The target was a Streptomyces protein of peptidase inhibitor family I36.

Target sequence: MIFRRTVYAAVGGLIAAGTLTATAPTASAATGCEATTKSWTCSVSWGSSKGDFTGSGSSTHAKGWVKDDDDDGDCVQIVITWYGSGGKKDTDYSPQACPQGNKDTFDKMPGDSPYWSPSAVKIAIQKV

Starting minibinder sequence: QIFPFQTPNGDAVYFPPDDDDDDEFDELLALIAEDSGMDPEEYAEFARRARRERRRALRRLRRQ

Predicted complex (target, then binder):
Amino acid sequence: MIFRRTVYAAVGGLIAAGTLTATAPTASAATGCEATTKSWTCSVSWGSSKGDFTGSGSSTHAKGWVKDDDDDGDCVQIVITWYGSGGKKDTDYSPQACPQGNKDTFDKMPGDSPYWSPSAVKIAIQKV
Amino acid sequence: QIFPFQTPNGDAVYFPPDDDDDDEFDELLALIAEDSGMDPEEYAEFARRARRERRRALRRLRRQ
């Protein structure tokens, strides 16, 4: 906690993927992904994504694209986590977009035949 | 009726309008917080905001 403005040591060491907030203020980099009524937009210095939710219930689709915006040898990926009743969870991964400028599309649904009705959905952007 | 939301670490979250059970909603918040690596302070703020937005959305639904 003591280093939330300068270092990421408080998040349990460096063995995990790097943190976005090592020394950064909370401005635009901390927003990551934003949601609107039926869509999302993700924007960080190293990647971007846009997409839409269509359908409903067990026929819900999350469709969009992910793009690598940084030439650092890493790829960019969207992680979609579907949460259902009774603790149901399904995690979907977009293609890994790389090198810089490359954009990949995806279309994901909650579950894997059978599909089910989500109670919540989380959209995250990550460097891989 | 979906209300969009954002976690403290910058992920987008959606809650479809099919959840009218406060205990199930709290369980969903805990799962999301665990997956997002929230510490207790972050979780408390996230949950407070999420519950407030849910109450606002439910009030709007009752008026329509």

Every structure and every effect on binding described here was computed, not measured.

## Candidate 1: Gln6Ser

Gln6, in the binder's first strand, hydrogen-bonded to the backbone of target Cys33. The Gln6Ser variant was predicted to bind more tightly than the starting design, and it became the reference. Serine only grazed Cys33 and Glu34, while binder Ile2 picked up target Thr37. These contacts offered no clear explanation, although the glutamine's hydrogen bond appeared dispensable.

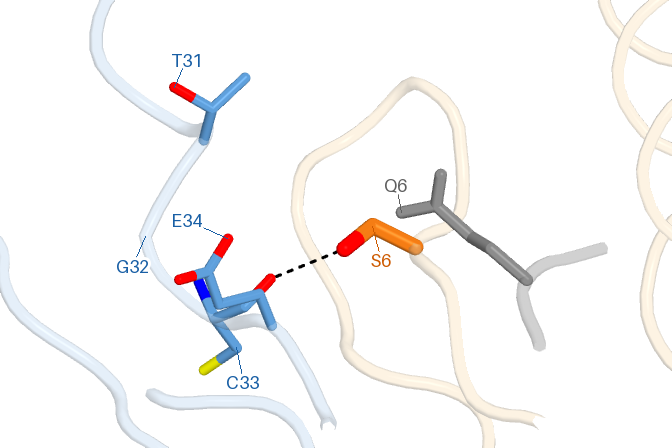
Gln6Ser beside target Cys33 and Glu34, with the old side chain gray, the new one orange and target residues blue. Here and below, any dashes link polar atoms that lie close in one sampled model; the text goes by what most predictions agree on, which may be fewer bonds.

## Candidate 2: Ala12Pro + Asp23Glu

Ala12, in the second strand, lay against target Cys33, Glu34 and Ala35 and made a backbone hydrogen bond with Ile123. Asp23, in the first helix, had no lasting target contact. The sequence containing both substitutions bound more loosely in the model and was dropped. The binder shifted, leaving Pro12 against target Lys122 and Glu23 still free. Binder Gly10 lost its backbone bond to Cys33, and Asp11 its salt bridge to Lys122. Disturbed strand pairing in this particular sequence was a plausible cause, though neither substitution was isolated.

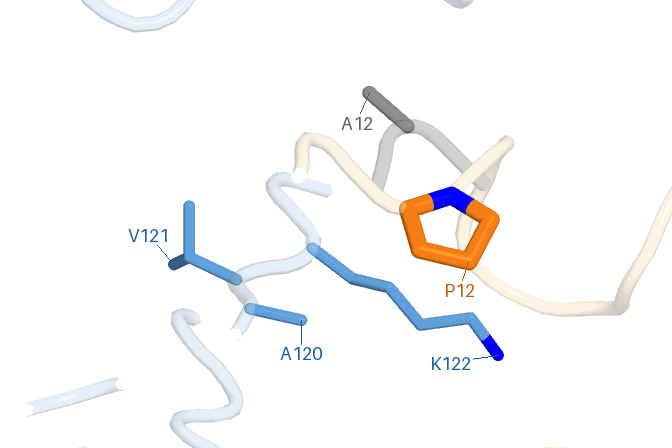
Ala12Pro near target Val121 and Lys122, with the old binder laid onto the new pose.

## Candidate 3: Pro4Leu + Gly10Ile + Ile32Arg

In the binder's strands, Pro4 touched target Ala35 and Gly10 paired with the backbone of Cys33. Ile32, in the first helix, rested on target Tyr83. With these substitutions in place, the binder was predicted to fall far below the reference, and they were discarded. No reliable binding pose emerged. A branched residue might have strained the turn around Gly10, or arginine might have spoiled a hydrophobic contact, but the effects could not be separated.

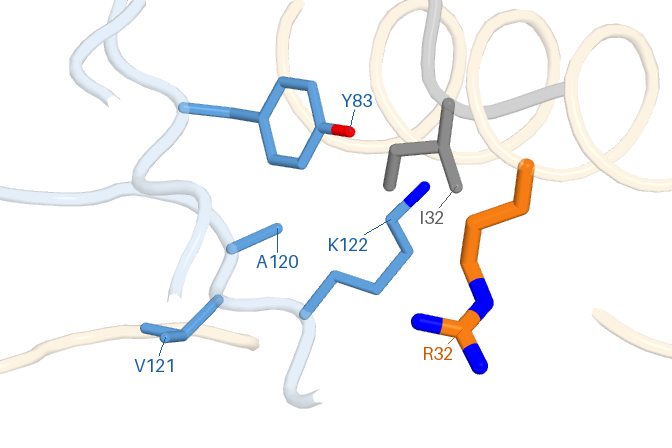
Ile32Arg near target Tyr83 and Lys122, with the variant laid onto the earlier design's pose.

## Candidate 4: Glu42Val + Tyr43Leu

Both positions lay in the binder's second helix, without any persistent target contact. Predicted affinity fell sharply, so the reference stood. The new side chains also stayed off the target, yet the pose moved, and binder Ile2 and Ala12 lost target Thr37 and Glu34, respectively. The effect was presumably indirect, perhaps through the binder's own packing.

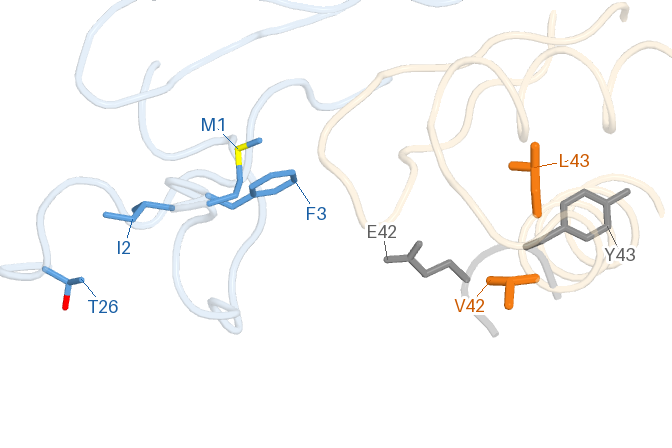
Tyr43Leu and Glu42Val, shown with target Met1, Ile2, Phe3 and Thr26.

## Candidate 5: Pro4Val + Tyr14Phe + Pro16Val

Binder Pro4 touched target Ala35. Tyr14, in the second strand, lay against Phe53 and paired with the backbone of Val121, and Pro16, in the following loop, touched Pro118 and Ser119. Bearing all three substitutions, the binder was expected to bind more strongly, and it became the reference.

Val4 kept Ala35. Phe14 held its backbone bond and settled among target Ala35, Lys38, Ser39, Trp40, Phe53 and Ile123, a largely hydrophobic pocket that may have suited a ring without a hydroxyl. Val16, which has the amide hydrogen that proline lacks, formed a backbone bond with Ser119. Either change could have helped, but neither was tested alone.

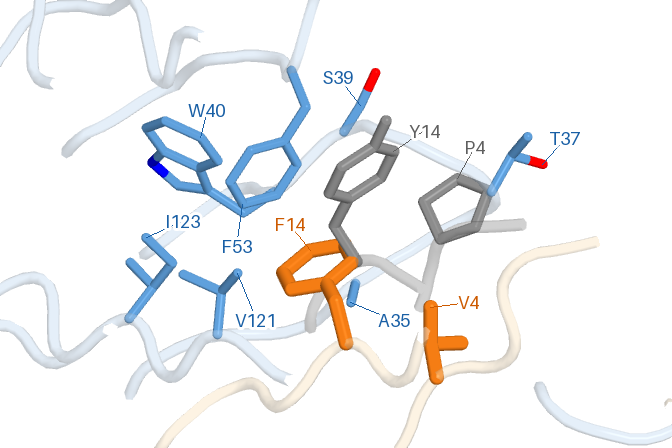
Tyr14Phe and Pro4Val with target Ala35, Trp40, Phe53 and Ile123.

## Candidate 6: Asn9Phe + Ala12Val

Asn9, in the loop between the binder's strands, brushed target Thr31. Ala12 touched Cys33 and Glu34 and was backbone-bonded to Ile123. Under this pair of substitutions, the modelled interaction was disfavoured, and neither was kept. Phe9 made only glancing contacts. The pose shifted, Val12 moved onto target Lys122, and the backbone bonds from binder positions 10 and 12 disappeared. This resembled candidate 2, suggesting that the strand pairing here was easily displaced.

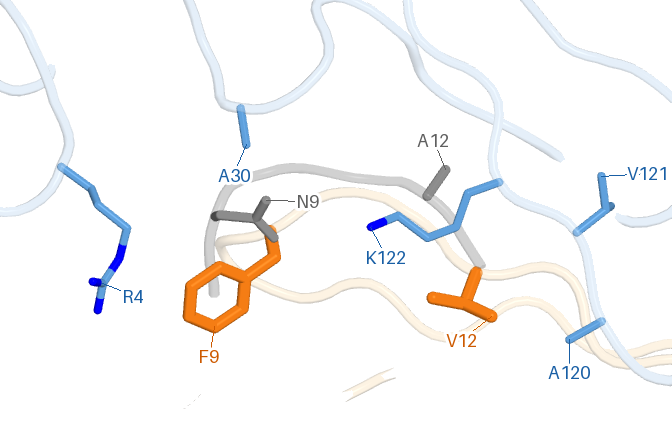
Ala12Val and Asn9Phe near target Ala30 and Lys122, with the old binder laid onto the new pose.

## Candidate 7: Ile2Phe + Leu31Asn

Ile2, near the binder's N terminus, touched target Lys38, and Leu31, in the first helix, leaned on Tyr83. The variant was predicted to bind more tightly than the reference and replaced it. Phe2 spread across target Thr37, Lys38 and Phe53, while Asn31 still met Tyr83. The larger ring's reach to another aromatic residue seemed the likelier source of the gain, though the substitutions came together.

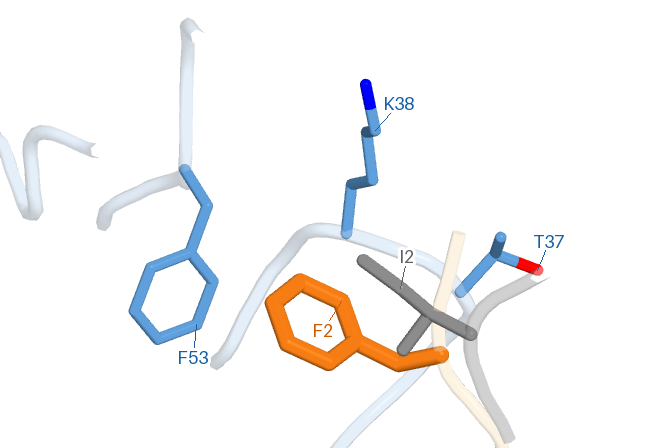
Ile2Phe with target Thr37, Lys38 and Phe53.

## Candidate 8: Ala12Pro + Asn31Glu

Binder Ala12 again sat on target Cys33, Glu34 and Ala35, backbone-bonded to Ile123, and Asn31 touched Tyr83. The sequence containing these substitutions bound about as tightly in the model, and the reference was retained. This time Pro12 stayed against Cys33, Ala35 and Ile123 and kept the backbone bond, presumably through its carbonyl. Glu31 still reached Tyr83. Binder Gly10 lost its bond to Cys33, while Ser36 gained one to target Lys122. Proline could therefore be accommodated, and its effect apparently depended on the surrounding sequence.

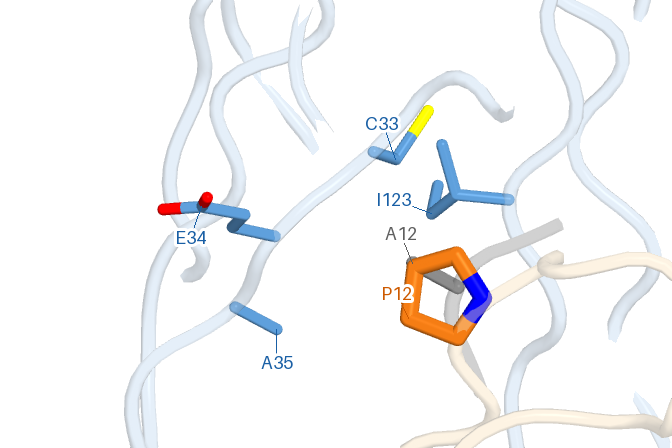
Ala12Pro with target Cys33, Ala35 and Ile123.

## Candidate 9: Phe2Asp + Ala12Gly

Binder Phe2 covered target Thr37, Lys38 and Phe53, and Ala12 touched Cys33 through Ala35. With both replaced, the binder was predicted to underperform the reference by a wide margin and was set aside. Asp2 reached only Thr36. Gly12 made backbone bonds with Cys33 and Ile123 but had no side chain to pack, and binder Phe14 slipped away from Ser39 and Trp40. Lost hydrophobic contact at either position, or glycine's flexibility, could account for this.

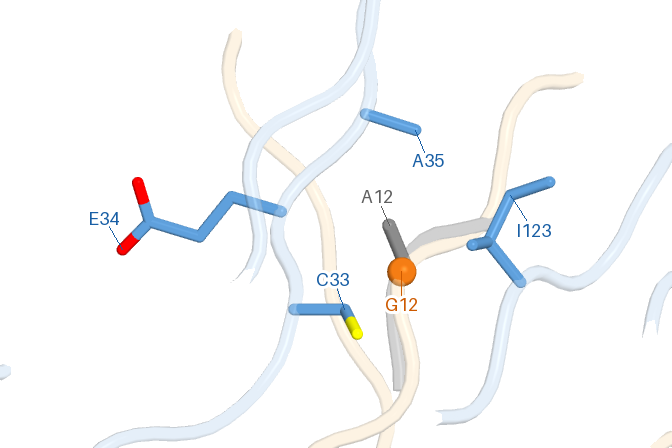
Ala12Gly with target Cys33, Glu34, Ala35 and Ile123.

## Candidate 10: Ser6Ala + Val13Glu + Phe15Tyr

Binder Ser6 skimmed target Cys33, while in the second strand Val13 lay against Lys122 and Phe15 against Ala120. Computed affinity dropped steeply, and the candidate was discarded. The model could not place the binder with confidence, so there were no new contacts to interpret. Two neighbours on one face of the strand had become more polar, but this candidate could not show whether either was responsible.

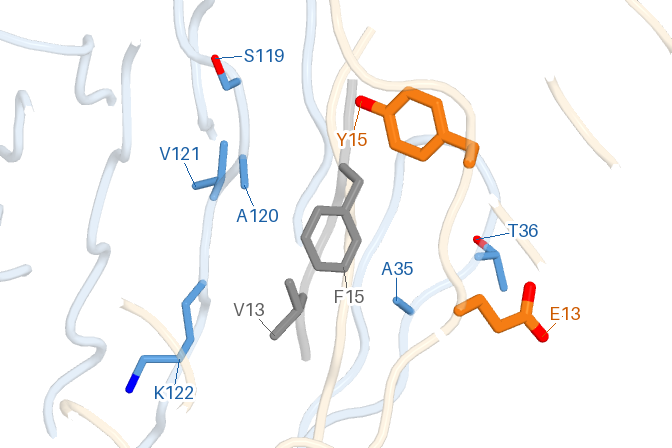
Val13Glu and Phe15Tyr near target Ala120 and Lys122, with the variant laid onto the earlier design's pose.

## Candidate 11: Phe14Met + Leu28Val

Binder Phe14 occupied the pocket by target Trp40 and Phe53, and Leu28, in the first helix, spanned Tyr83, Ser119 and Ala120. Bearing these substitutions, the binder was expected to bind less strongly, and the reference stayed. Met14 kept its backbone bond and touched Ala35, Phe53, Val121 and Ile123, but lost Lys38, Ser39 and Trp40. The shorter Val28 reached only Tyr83. Both remained hydrophobic, so shape and reach were probably what had suffered.

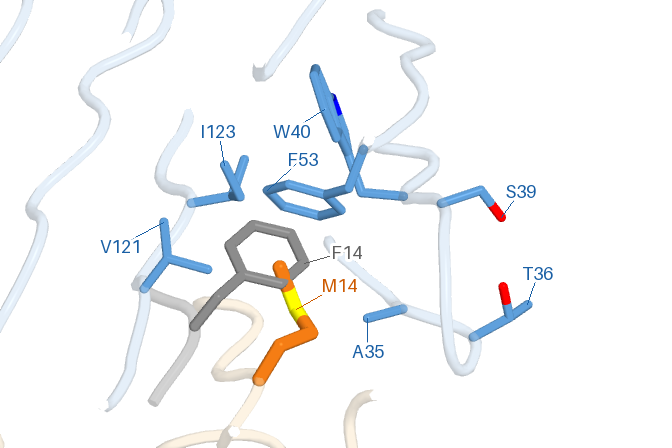
Phe14Met with target Trp40, Phe53, Val121 and Ile123.

## Candidate 12: Ser36Glu

Ser36, in the binder's first helix, made only marginal contact with target Lys122. Under Ser36Glu, the predicted interaction was essentially unaffected, and the substitution was not adopted. Glu36 formed a salt bridge with Lys122, but binder Asp11 lost its own. The lysine seemed simply to have exchanged one acidic partner for another.

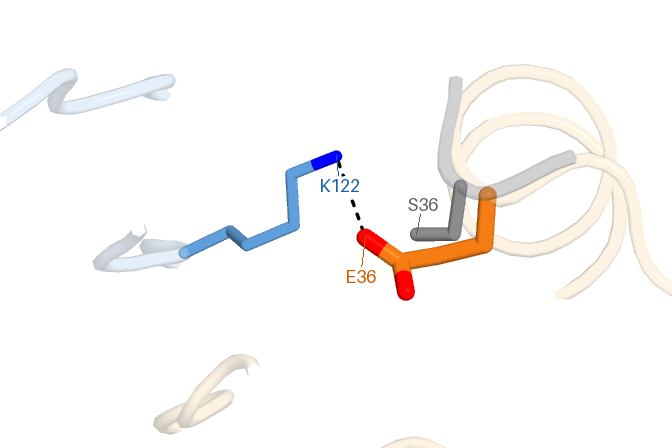
Ser36Glu with target Lys122.

## Candidate 13: Glu24His + Arg49Lys

Glu24, in the binder's first helix, touched target Ser85, whereas Arg49, in the second, had no regular target contact. The variant was predicted to bind about as well as the reference and was not carried forward. His24 kept Ser85 and added a hydrogen bond to Ser119, while Lys49 stayed off the target. Such a bond may gain little when it merely replaces bonds to water.

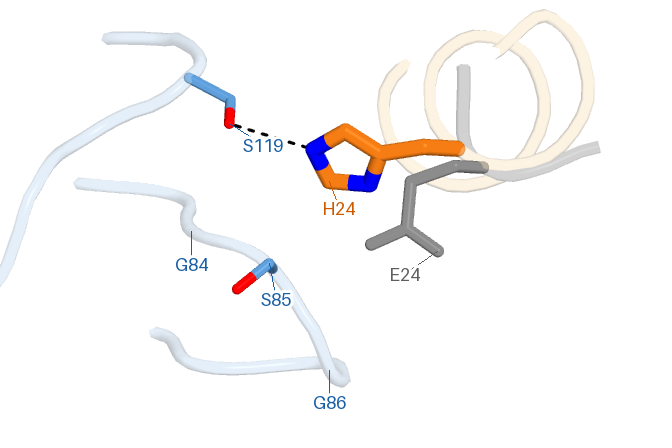
Glu24His with target Ser85 and Ser119.

## Candidate 14: Phe15Tyr

Binder Phe15, in the second strand, rested on target Ala120. The sequence containing Phe15Tyr alone bound far more loosely in the model and was rejected. Tyr15 only brushed Ser119 and Ala120, and binder Leu28 lost Ser119. The added hydroxyl was probably hard to accommodate where the binder's strand and helix met the target. This substitution might also have been enough to explain candidate 10.

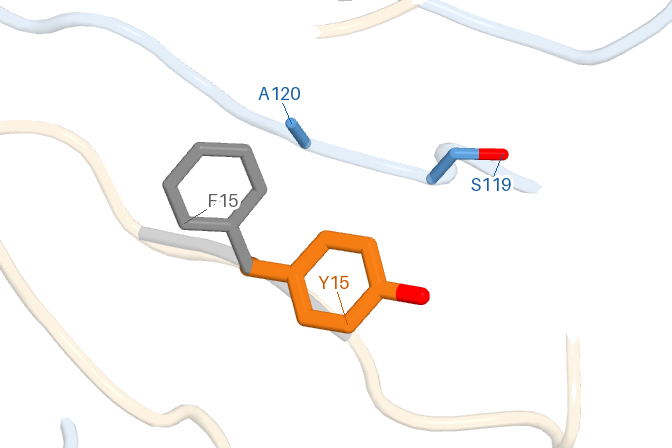
Phe15Tyr with target Ser119 and Ala120.

## Candidate 15: Val16Phe + Glu24Phe

Binder Val16 touched target Ser119 and bonded to its backbone, and Glu24 touched Ser85. With both phenylalanines in place, the binder was predicted to underperform the reference, which was kept. Phe16 retained the backbone bond and spread over target Thr60 and Pro118 through Val121, while Phe24 met Gly84, Ser85 and Ser119. The pose shifted, however, so the broader contact may have come at the expense of fit.

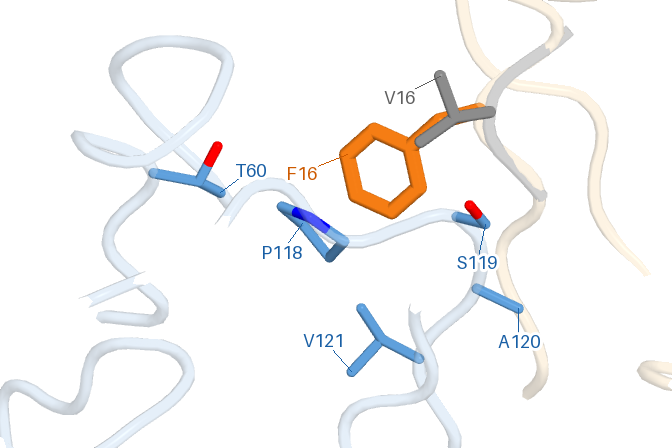
Val16Phe with target Thr60, Pro118 and Ser119, with the old binder laid onto the new pose.

## Candidate 16: Asp11Ser + Asn31Val + Asp35Asn

Asp11, in the binder's second strand, touched target Ala124 and formed a salt bridge with Lys122. In the first helix, Asn31 touched Tyr83, and Asp35 hydrogen-bonded to Tyr83 and paired with Lys89. Predicted affinity was greatly reduced, and the candidate was dropped. The binder took a different pose, with Ser11 against Cys33 and backbone-bonded to Ile123. Val31 stayed on Tyr83, and Asn35 hydrogen-bonded to Tyr83 and Lys122. Both salt bridges were gone, suggesting that the acids had helped position the binder.

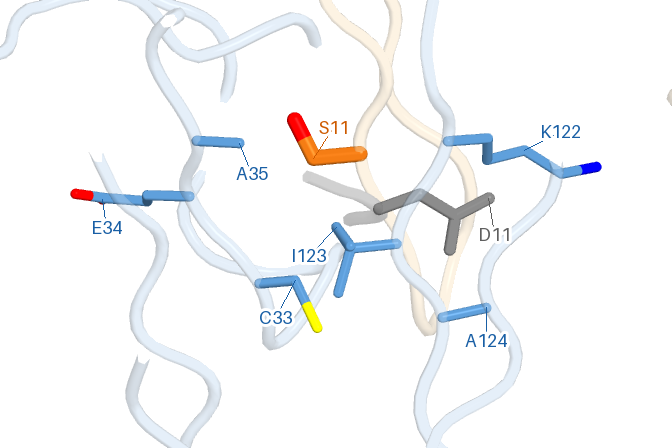
Asp11Ser with target Cys33, Lys122, Ile123 and Ala124.

## Candidate 17: Phe5Val + Ser6Phe

In the binder's first strand, Phe5 grazed target Ala35 and Ser6 grazed Cys33. Bearing both substitutions, the binder was expected to bind more strongly, and it became the reference. Val5 made no lasting contact, but Phe6 lay against Cys33 and Glu34. As the pose shifted, binder Phe2 gained a backbone bond with target Thr37 and Ser36 a hydrogen bond to Lys122, while Gly10 lost its bond to Cys33. The new packing may have contributed, although it was not isolated from Phe5Val.

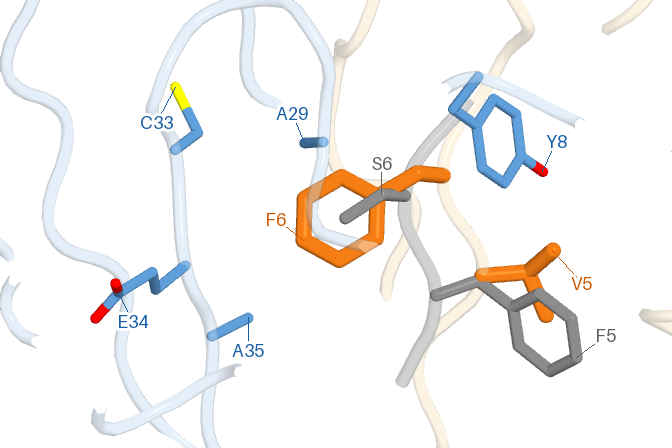
Ser6Phe and Phe5Val with target Cys33, Glu34 and Ala35.

## What the predictions favoured

Candidate 17 was the best design overall, predicted to bind far better than the start and with a confidently modelled interface. It carried Ile2Phe + Pro4Val + Phe5Val + Gln6Phe + Tyr14Phe + Pro16Val + Leu31Asn.

Final sequence: QFFVVFTPNGDAVFFVPDDDDDDEFDELLANIAEDSGMDPEEYAEFARRARRERRRALRRLRRQ

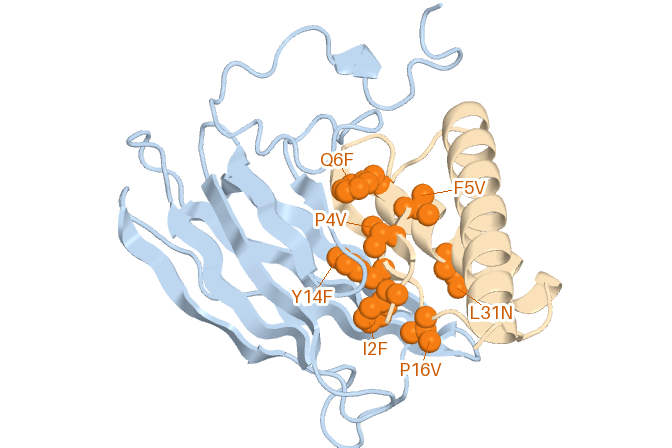
The final complex, with the target pale blue, the binder pale orange and side chains that differ from the start as orange spheres.

The predictions favoured a binder strand running along the target's Ser119 to Ile123 segment, with backbone bonds from binder positions 12, 14 and 16. They preferred alanine at 12, phenylalanine at 14 in the pocket by target Trp40 and Phe53, and valine at 16. The best-isolated preference was for phenylalanine over tyrosine at 15, against target Ala120. Alongside, the best design placed binder Phe2 on target Thr37 and Phe53, Val4 on Ala35, and Phe6 on Cys33 and Glu34.

On the helix, the models favoured keeping binder Leu28 and Ile32 against target Tyr83, whereas position 31 accepted polar residues. They also favoured acids at binder positions 11 and 35, near target Lys122 and Lys89, although only Asp35 retained a salt bridge in the final model. Extra polar contacts from positions 24 and 36 brought no predicted gain.

Besides tyrosine at 15, the changes to avoid were seen only in combinations: shrinking the hydrophobic side chains at 2, 14 or 28, glycine or valine at 12, added bulk at 16 and 24, neutralising both acids, and altering 42 and 43 in the second helix, even though these made no steady contact with the target.